A lone histidine stands out at the binding site considered here, a polar ring on a helix among largely hydrophobic side chains. It belongs to a DUF4286 family protein from Pseudomonadota, the target of a 118-residue nanobody. All structures and binding effects described here are predicted by computation, and none has been measured.

Target sequence: MARYVFVVHTNAVEGRDDEFNDWYSGPHLVDLRRLPGVVSARRFRIAETQVREQPSSHRYLAIYEIETDDPQGFARELRARAGTELLATSPALAADASAYLWEQIE

Starting nanobody: EVQLVESGGGLVQPGGSLTLSCAASGFTLSIDEMAWYRQAPGKKRELVAGILSDGDTYYMDSVKGRFTISRDNAKNSVYLQMNSLRAEDTAVYYCAAWYANSYPAMYWGQGTLVTVSS

Structure prediction before any mutation:
Amino acid sequence: MARYVFVVHTNAVEGRDDEFNDWYSGPHLVDLRRLPGVVSARRFRIAETQVREQPSSHRYLAIYEIETDDPQGFARELRARAGTELLATSPALAADASAYLWEQIE
Amino acid sequence: EVQLVESGGGLVQPGGSLTLSCAASGFTLSIDEMAWYRQAPGKKRELVAGILSDGDTYYMDSVKGRFTISRDNAKNSVYLQMNSLRAEDTAVYYCAAWYANSYPAMYWGQGTLVTVSS
Repeated sequence: MARYVFVVHTNAVEGRDDEFNDWYSGPHLVDLRRLPGVVSARRFRIAETQVREQPSSHRYLAIYEIETDDPQGFARELRARAGTELLATSPALAADASAYLWEQIE
Repeated sequence: EVQLVESGGGLVQPGGSLTLSCAASGFTLSIDEMAWYRQAPGKKRELVAGILSDGDTYYMDSVKGRFTISRDNAKNSVYLQMNSLRAEDTAVYYCAAWYANSYPAMYWGQGTLVTVSS
């Protein structure tokens, strides 16, 4: 099976980080782990220390490791569940998320 | 300011037809996917139908053959033609939209009420 990471950069709506993190680390990660091919999920907050101290456009990161022979199927299933009870969203999630699937090459 | 505005809801008899419209404005990038969701009283929101910018569509099983989703990419608008309406289709219908690769972020409209009653 080929290996990928789904890398998602997010922000919380201003002032709603606690709500955002409770949702994300709770039901959201569970729902993502149920998608076909997902073998791990990890969340990160931007660190205080950076190589170069400049503002980042996003303060939170999620990385999902995926093993699949059908990455298009992963993408279709994600879209089909989004916004339903199978993969609920949160009003604490800011609209400027950036999400891309990356293929492992080493 | 991003806005999704639904219209076309109303009261209709069983077996009747209704067309919902949703116009998107204020988006600074191309919208990749638009969809209709519905929420009946006391029920959880469910996906009804969706359409991608390339025209690929999908439907929940209970509406296949009765509902048709379409979009006008130039106007950033999505339409839901609802035929052979049943009492079970009574719900508030919500328009939703995404940029390409913006998961899990979604934009939502205010909703438009559809009542199917004899």

Numbering is sequential along each chain and follows no antibody scheme. Mutations are always in the binder, and each mutant is compared with the incumbent, the best design so far. The first incumbent is the starting nanobody, which cannot be placed on the target with confidence.

N101F+S102L+A105V has a negative predicted effect. It makes three CDR3 positions larger and more hydrophobic, but neither design docks reliably, so no contact explains the decline.

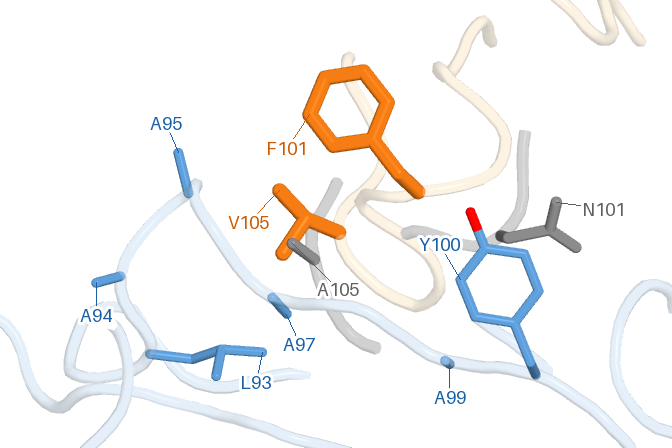
N101F and A105V are shown with target L93, A95 and Y100, with old side chains gray, new ones orange and target residues blue. These views use one predicted model apiece and draw its polar contacts as dashes; the text counts only contacts that most of the models share.

M106S is computed to be unfavorable. A long, nonpolar CDR3 side chain becomes a short, polar one, but with the binding mode still undefined, the cost cannot be traced to the interface.

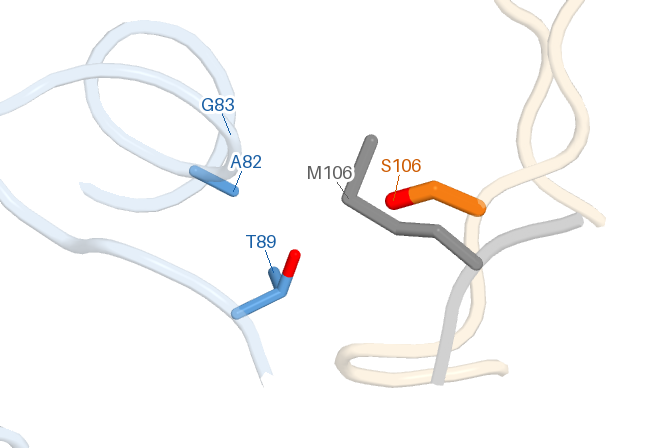
M106S is shown with target A82, G83 and T89.

The E33Y+Y103N+M106F mutant is predicted to bind more weakly. It adds an aromatic ring in CDR1, while CDR3 loses one and gains another. Its placement is uncertain, and the three effects cannot be separated.

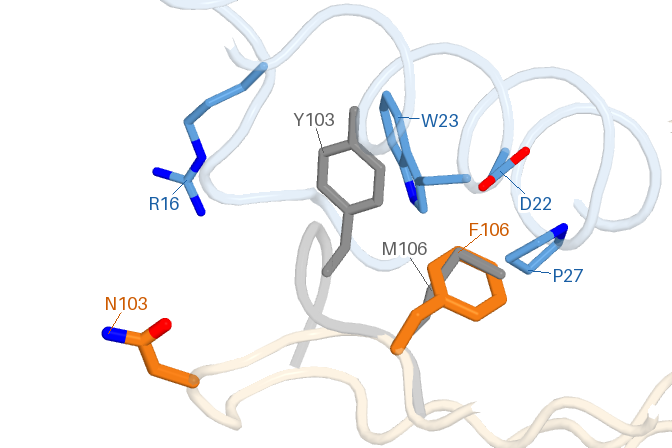
Y103N and M106F are shown with target R16, D22, W23 and P27, the old binder overlaid on the new pose.

For E33V+P104Y+M106T, the predicted effect is negative. CDR1 loses a charge, and CDR3 trades a rigid proline for a bulky tyrosine and a methionine for a threonine. No dependable contacts emerge to account for the result.

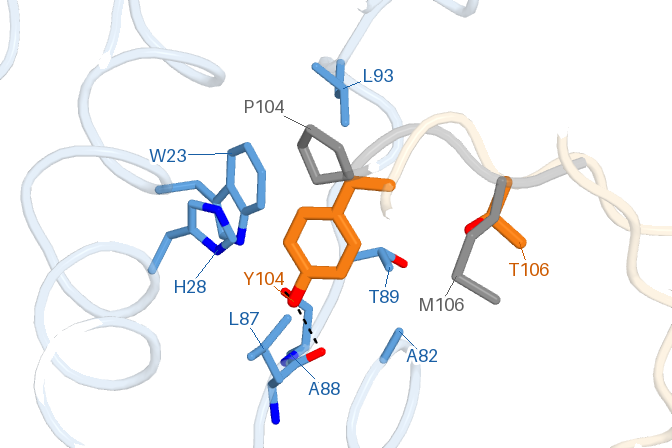
P104Y and M106T are shown with target W23, H28, A82 and T89.

N101G+S102G+M106R is computed to be unfavorable. Adjacent glycines should loosen CDR3, and arginine adds a positive charge, but the complex is too uncertain to show whether either matters.

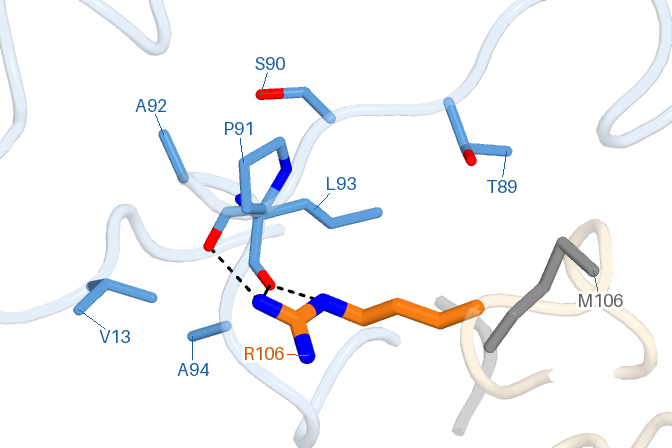
M106R is shown with target V13, T89, P91 and L93.

The E33Y+P104L mutant is predicted to bind more tightly and becomes the incumbent. The nanobody now adopts a defined pose. Its Y33 in CDR1 rests against target R79, and its L104 in CDR3 lightly brushes target H28, A82, L87, T89 and L93. A tyrosine ring can lie along an arginine, and leucine suits mostly nonpolar surroundings while lifting proline's backbone constraint. Either mutation may contribute, although E33Y did not suffice when combined with Y103N+M106F.

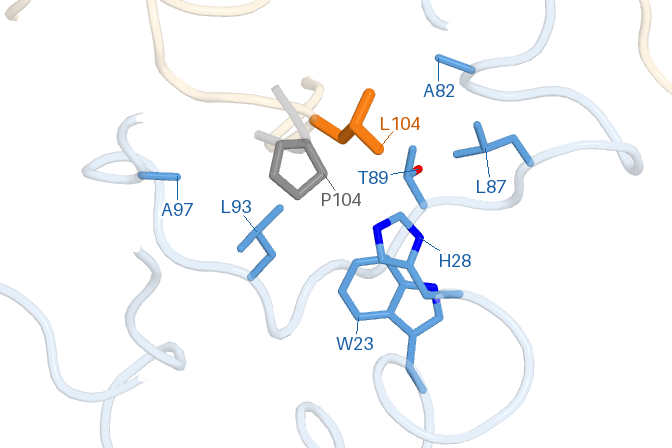
P104L is shown with target W23, H28, A82, L87, T89 and L93.

D32T+Y99P+Y103E has a strongly negative predicted effect. In the incumbent, Y103 sits against target F6, V8, H28 and A99 and hydrogen-bonds to that histidine. Binder Y99 lies on target A95, while D32 in CDR1 has no stable partner. The mutant loses the defined pose, plausibly because glutamate is costly to bury in a hydrophobic pocket, though proline may also distort CDR3.

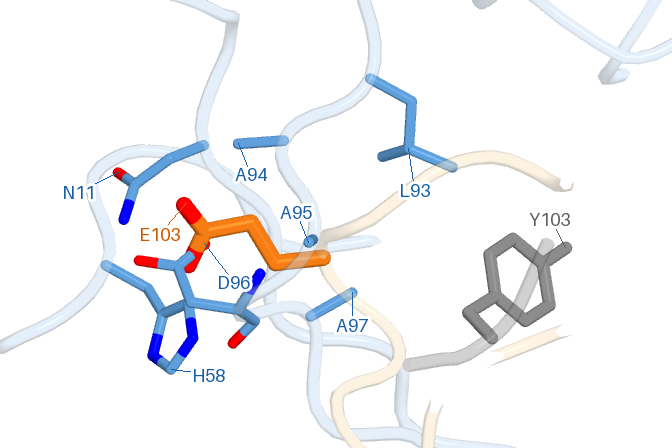
Y103E is shown with target N11, L93, A95 and D96, the mutant overlaid on the earlier design's pose.

Y99W+Y103P+Y107D is computed to be highly unfavorable. Binder Y99 leans on target A95 and binder Y107 grazes it, but the mutant cannot be docked reliably. Proline at 103 supplies neither the ring nor the hydrogen bond of tyrosine, which is a likely cause, though not an isolated one.

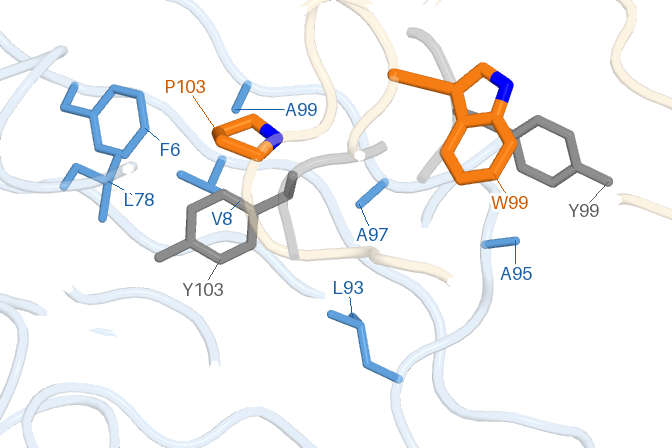
Y103P and Y99W are shown with target F6, V8, L78 and A95.

Y58V leaves predicted binding essentially unchanged and is not kept. Neither side chain at this CDR2 position makes a lasting contact with the target, which fits the neutral result.

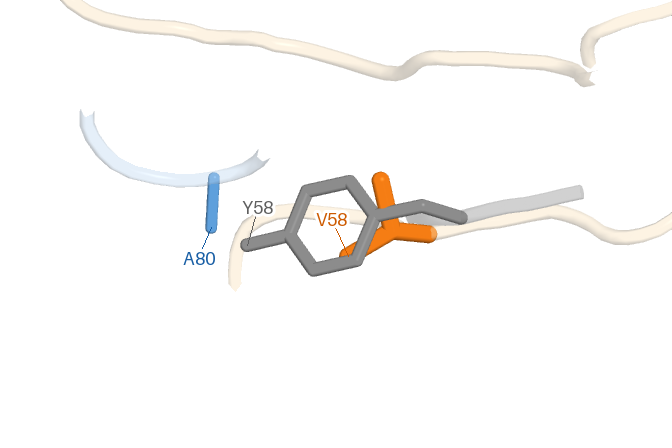
Y58V is shown with target A80.

The predicted effect of W98V is positive, and the mutation is carried forward. The CDR3 tryptophan presses against target R79, whereas valine has no persistent target contact. Losing a contact does not explain a gain; perhaps the smaller residue lets the loop or the arginine settle more comfortably.

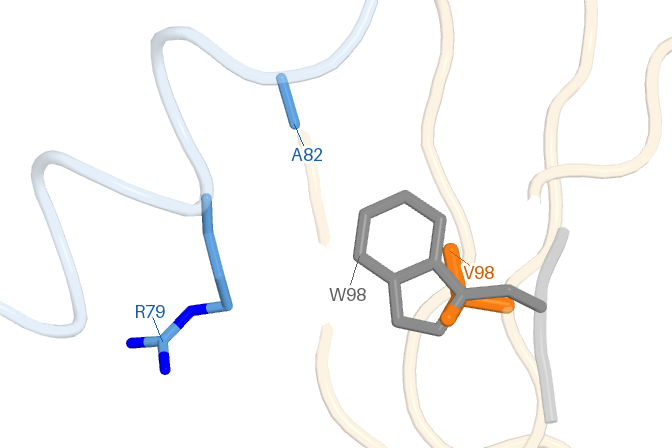
W98V is shown with target R79 and A82.

The L52Q+N101I+A105L mutant is predicted to bind much more weakly. In the incumbent, L52 in CDR2 meets target R79, N101 hydrogen-bonds to target Y100, and A105 sits against target A95. The mutant has no reliable pose. Lost nonpolar packing, a lost hydrogen bond and crowding by leucine are all possible reasons.

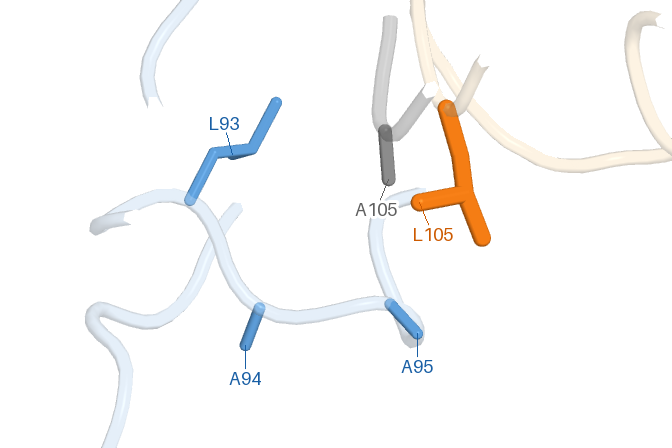
A105L is shown with target L93, A94 and A95.

L52D+S102I+Y103M is computed to be strongly unfavorable. The pose again becomes uncertain, even though aspartate could in principle pair with target R79. Isoleucine adds bulk where binder S102 only skims target A95 and A97. Methionine keeps position 103 hydrophobic, which hints that the pocket also needs a ring, but the accompanying mutations cloud that inference.

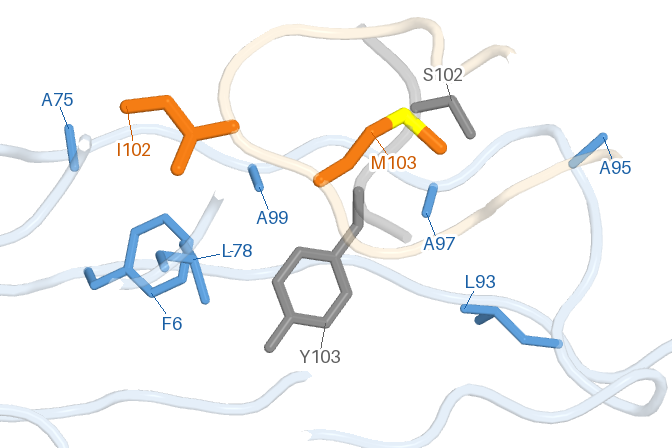
Y103M and S102I are shown with target F6, L78, A95 and A97.

Y58D+A105P+M106K has a positive predicted effect and gives the new incumbent. Binder Y58, which by now rests on target A80, gives way to an aspartate that forms a salt bridge with target R79. Position 105 moves from target A95 to A82 and G83, and its proline may stiffen CDR3. Position 106 leaves target A82 and T89, the lysine lying along A95 and hydrogen-bonding to the L93 backbone.

Other CDR3 residues gain contacts too. Binder N101 makes a main-chain hydrogen bond with the target strand at A99, binder Y103 reaches target L78, and binder L104 reaches target W23. The loop appears better seated, although no single mutation can be credited.

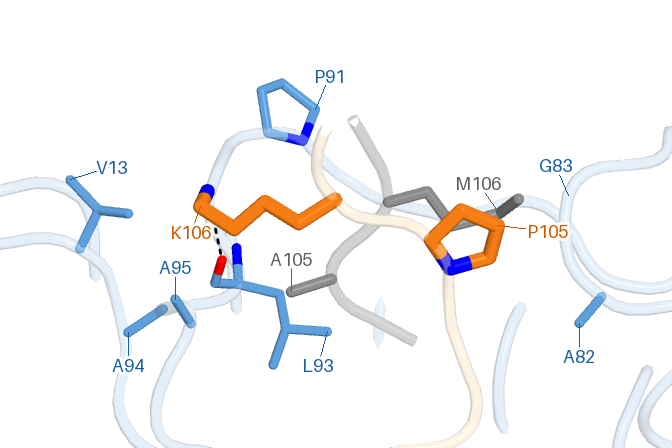
M106K and A105P are shown with target A82, G83, L93 and A95.

The L104Y+P105I+Y107W mutant is predicted to bind far more weakly. Locally it looks well connected: Y104 gives up target A82 and L87 but reaches V8 and A97 and hydrogen-bonds to Y24 and H28. Binder I105 keeps proline's partners, W107 lies on target A95, and N101 meets target Y100. However, framework residues Y37 and R45 both lose their hold on target G83. The bulkier loop may push the body of the nanobody away, at a cost that the added contacts do not repay.

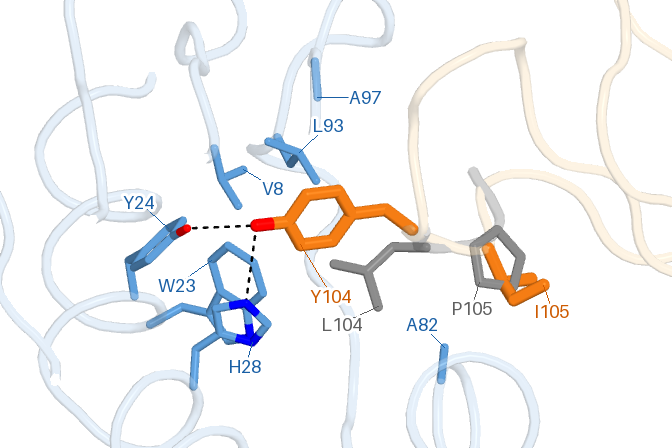
L104Y and P105I are shown with target V8, W23, Y24, H28 and A82.

L29F+Y99L+N101G is computed to be favorable, and all three mutations are retained. In CDR1, F29 reaches target A95, whereas leucine had no steady partner. Binder L99 preserves tyrosine's contact with the same alanine, and G101 keeps the main-chain bond to target A99, which requires no side chain. Better nonpolar cover of A95 or an easier turn at glycine could explain the gain.

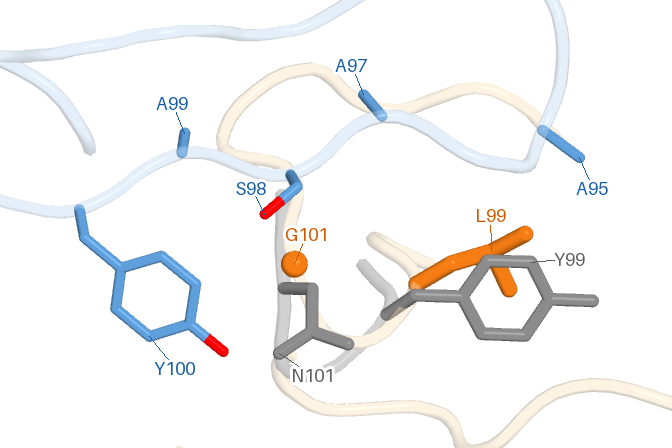
N101G and Y99L are shown with target A95, A97, A99 and Y100.

Y103F is neutral in its predicted effect, so the incumbent stays. Phenylalanine keeps the contacts with target F6, V8, H28, L78 and A99 but gives up the hydrogen bond to H28. This single mutation suggests that the ring does most of the work and the hydroxyl adds little.

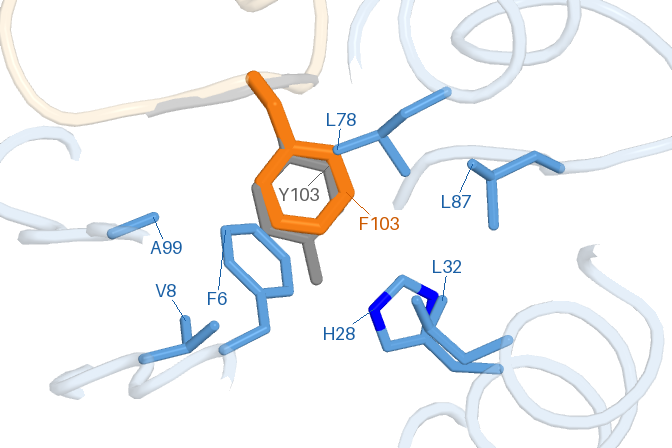
Y103F is shown with target F6, V8, H28, L78 and A99.

For L52I+Y103T+Y107P, the predicted effect is sharply negative. No trustworthy pose remains. Threonine is probably too short to fill the pocket at target F6 and V8, although isoleucine may also fit poorly against target R79, and proline may bend the loop near target A95.

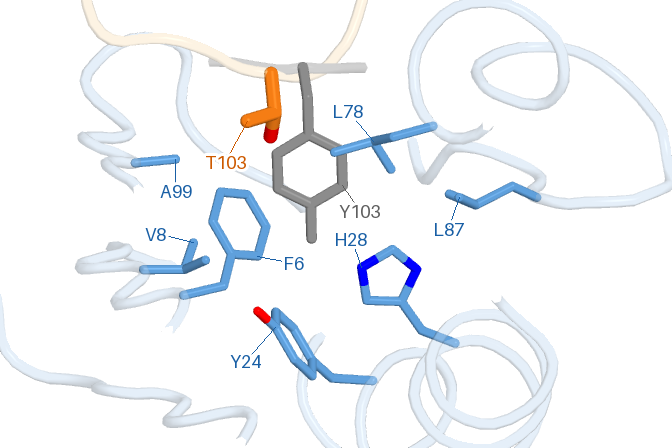
Y103T is shown with target F6, V8, H28 and L78.

The L52F+L104Q mutant is predicted to bind more weakly. F52 maintains leucine's contact with target R79. Q104 still touches target W23, T89 and L93, but loses A82 and exchanges packing against H28 for a hydrogen bond. That bond may not repay the cost of burying an amide, though an effect of F52 cannot be excluded.

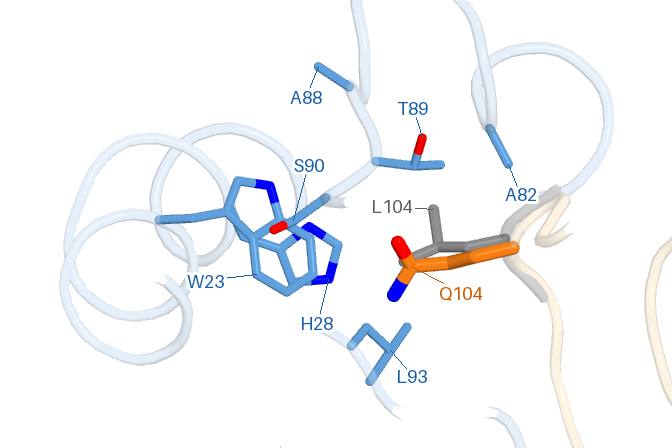
L104Q is shown with target W23, H28, A82, T89 and L93.

The best design overall is L29F+E33Y+Y58D+W98V+Y99L+N101G+P104L+A105P+M106K. It has a confidently modelled interface and is predicted to bind far more tightly than the starting nanobody.

Final sequence: EVQLVESGGGLVQPGGSLTLSCAASGFTFSIDYMAWYRQAPGKKRELVAGILSDGDTDYMDSVKGRFTISRDNAKNSVYLQMNSLRAEDTAVYYCAAVLAGSYLPKYWGQGTLVTVSS

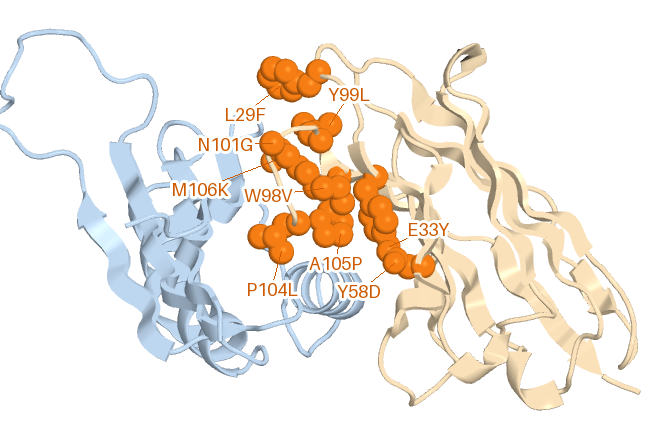
The final complex is shown with the target pale blue, the binder pale orange and side chains that differ from the start as orange spheres.

The predictions favor a binder that sets two adjacent hydrophobic CDR3 side chains beside target H28. Position 103 calls for an aromatic ring, tyrosine or phenylalanine, against target F6, V8, L78 and A99. Position 104 fares best with leucine, among the residues tried, against target W23, A82, T89 and L93. Around them, binder G101 and K106 hydrogen-bond to the target backbone, and P105 lies on target A82 and G83.

At the edges, the favored design covers target A95 with nonpolar F29 and L99. It surrounds target R79 with aromatic Y33, aliphatic L52 and acidic D58, with valine preferred to tryptophan at nearby position 98. The framework also takes part: Y37, R45 and W108 hold the target loop around G83, L47 meets target A80, and K44 forms a salt bridge with target E85.

The predictions argue against losing the ring at 103, placing a polar or oversized residue at 104, and enlarging CDR3 side chains at the expense of framework contacts. Most of these preferences are inferred from combined mutations, but together they favor a close nonpolar fit around target H28 over extra hydrogen bonds to it.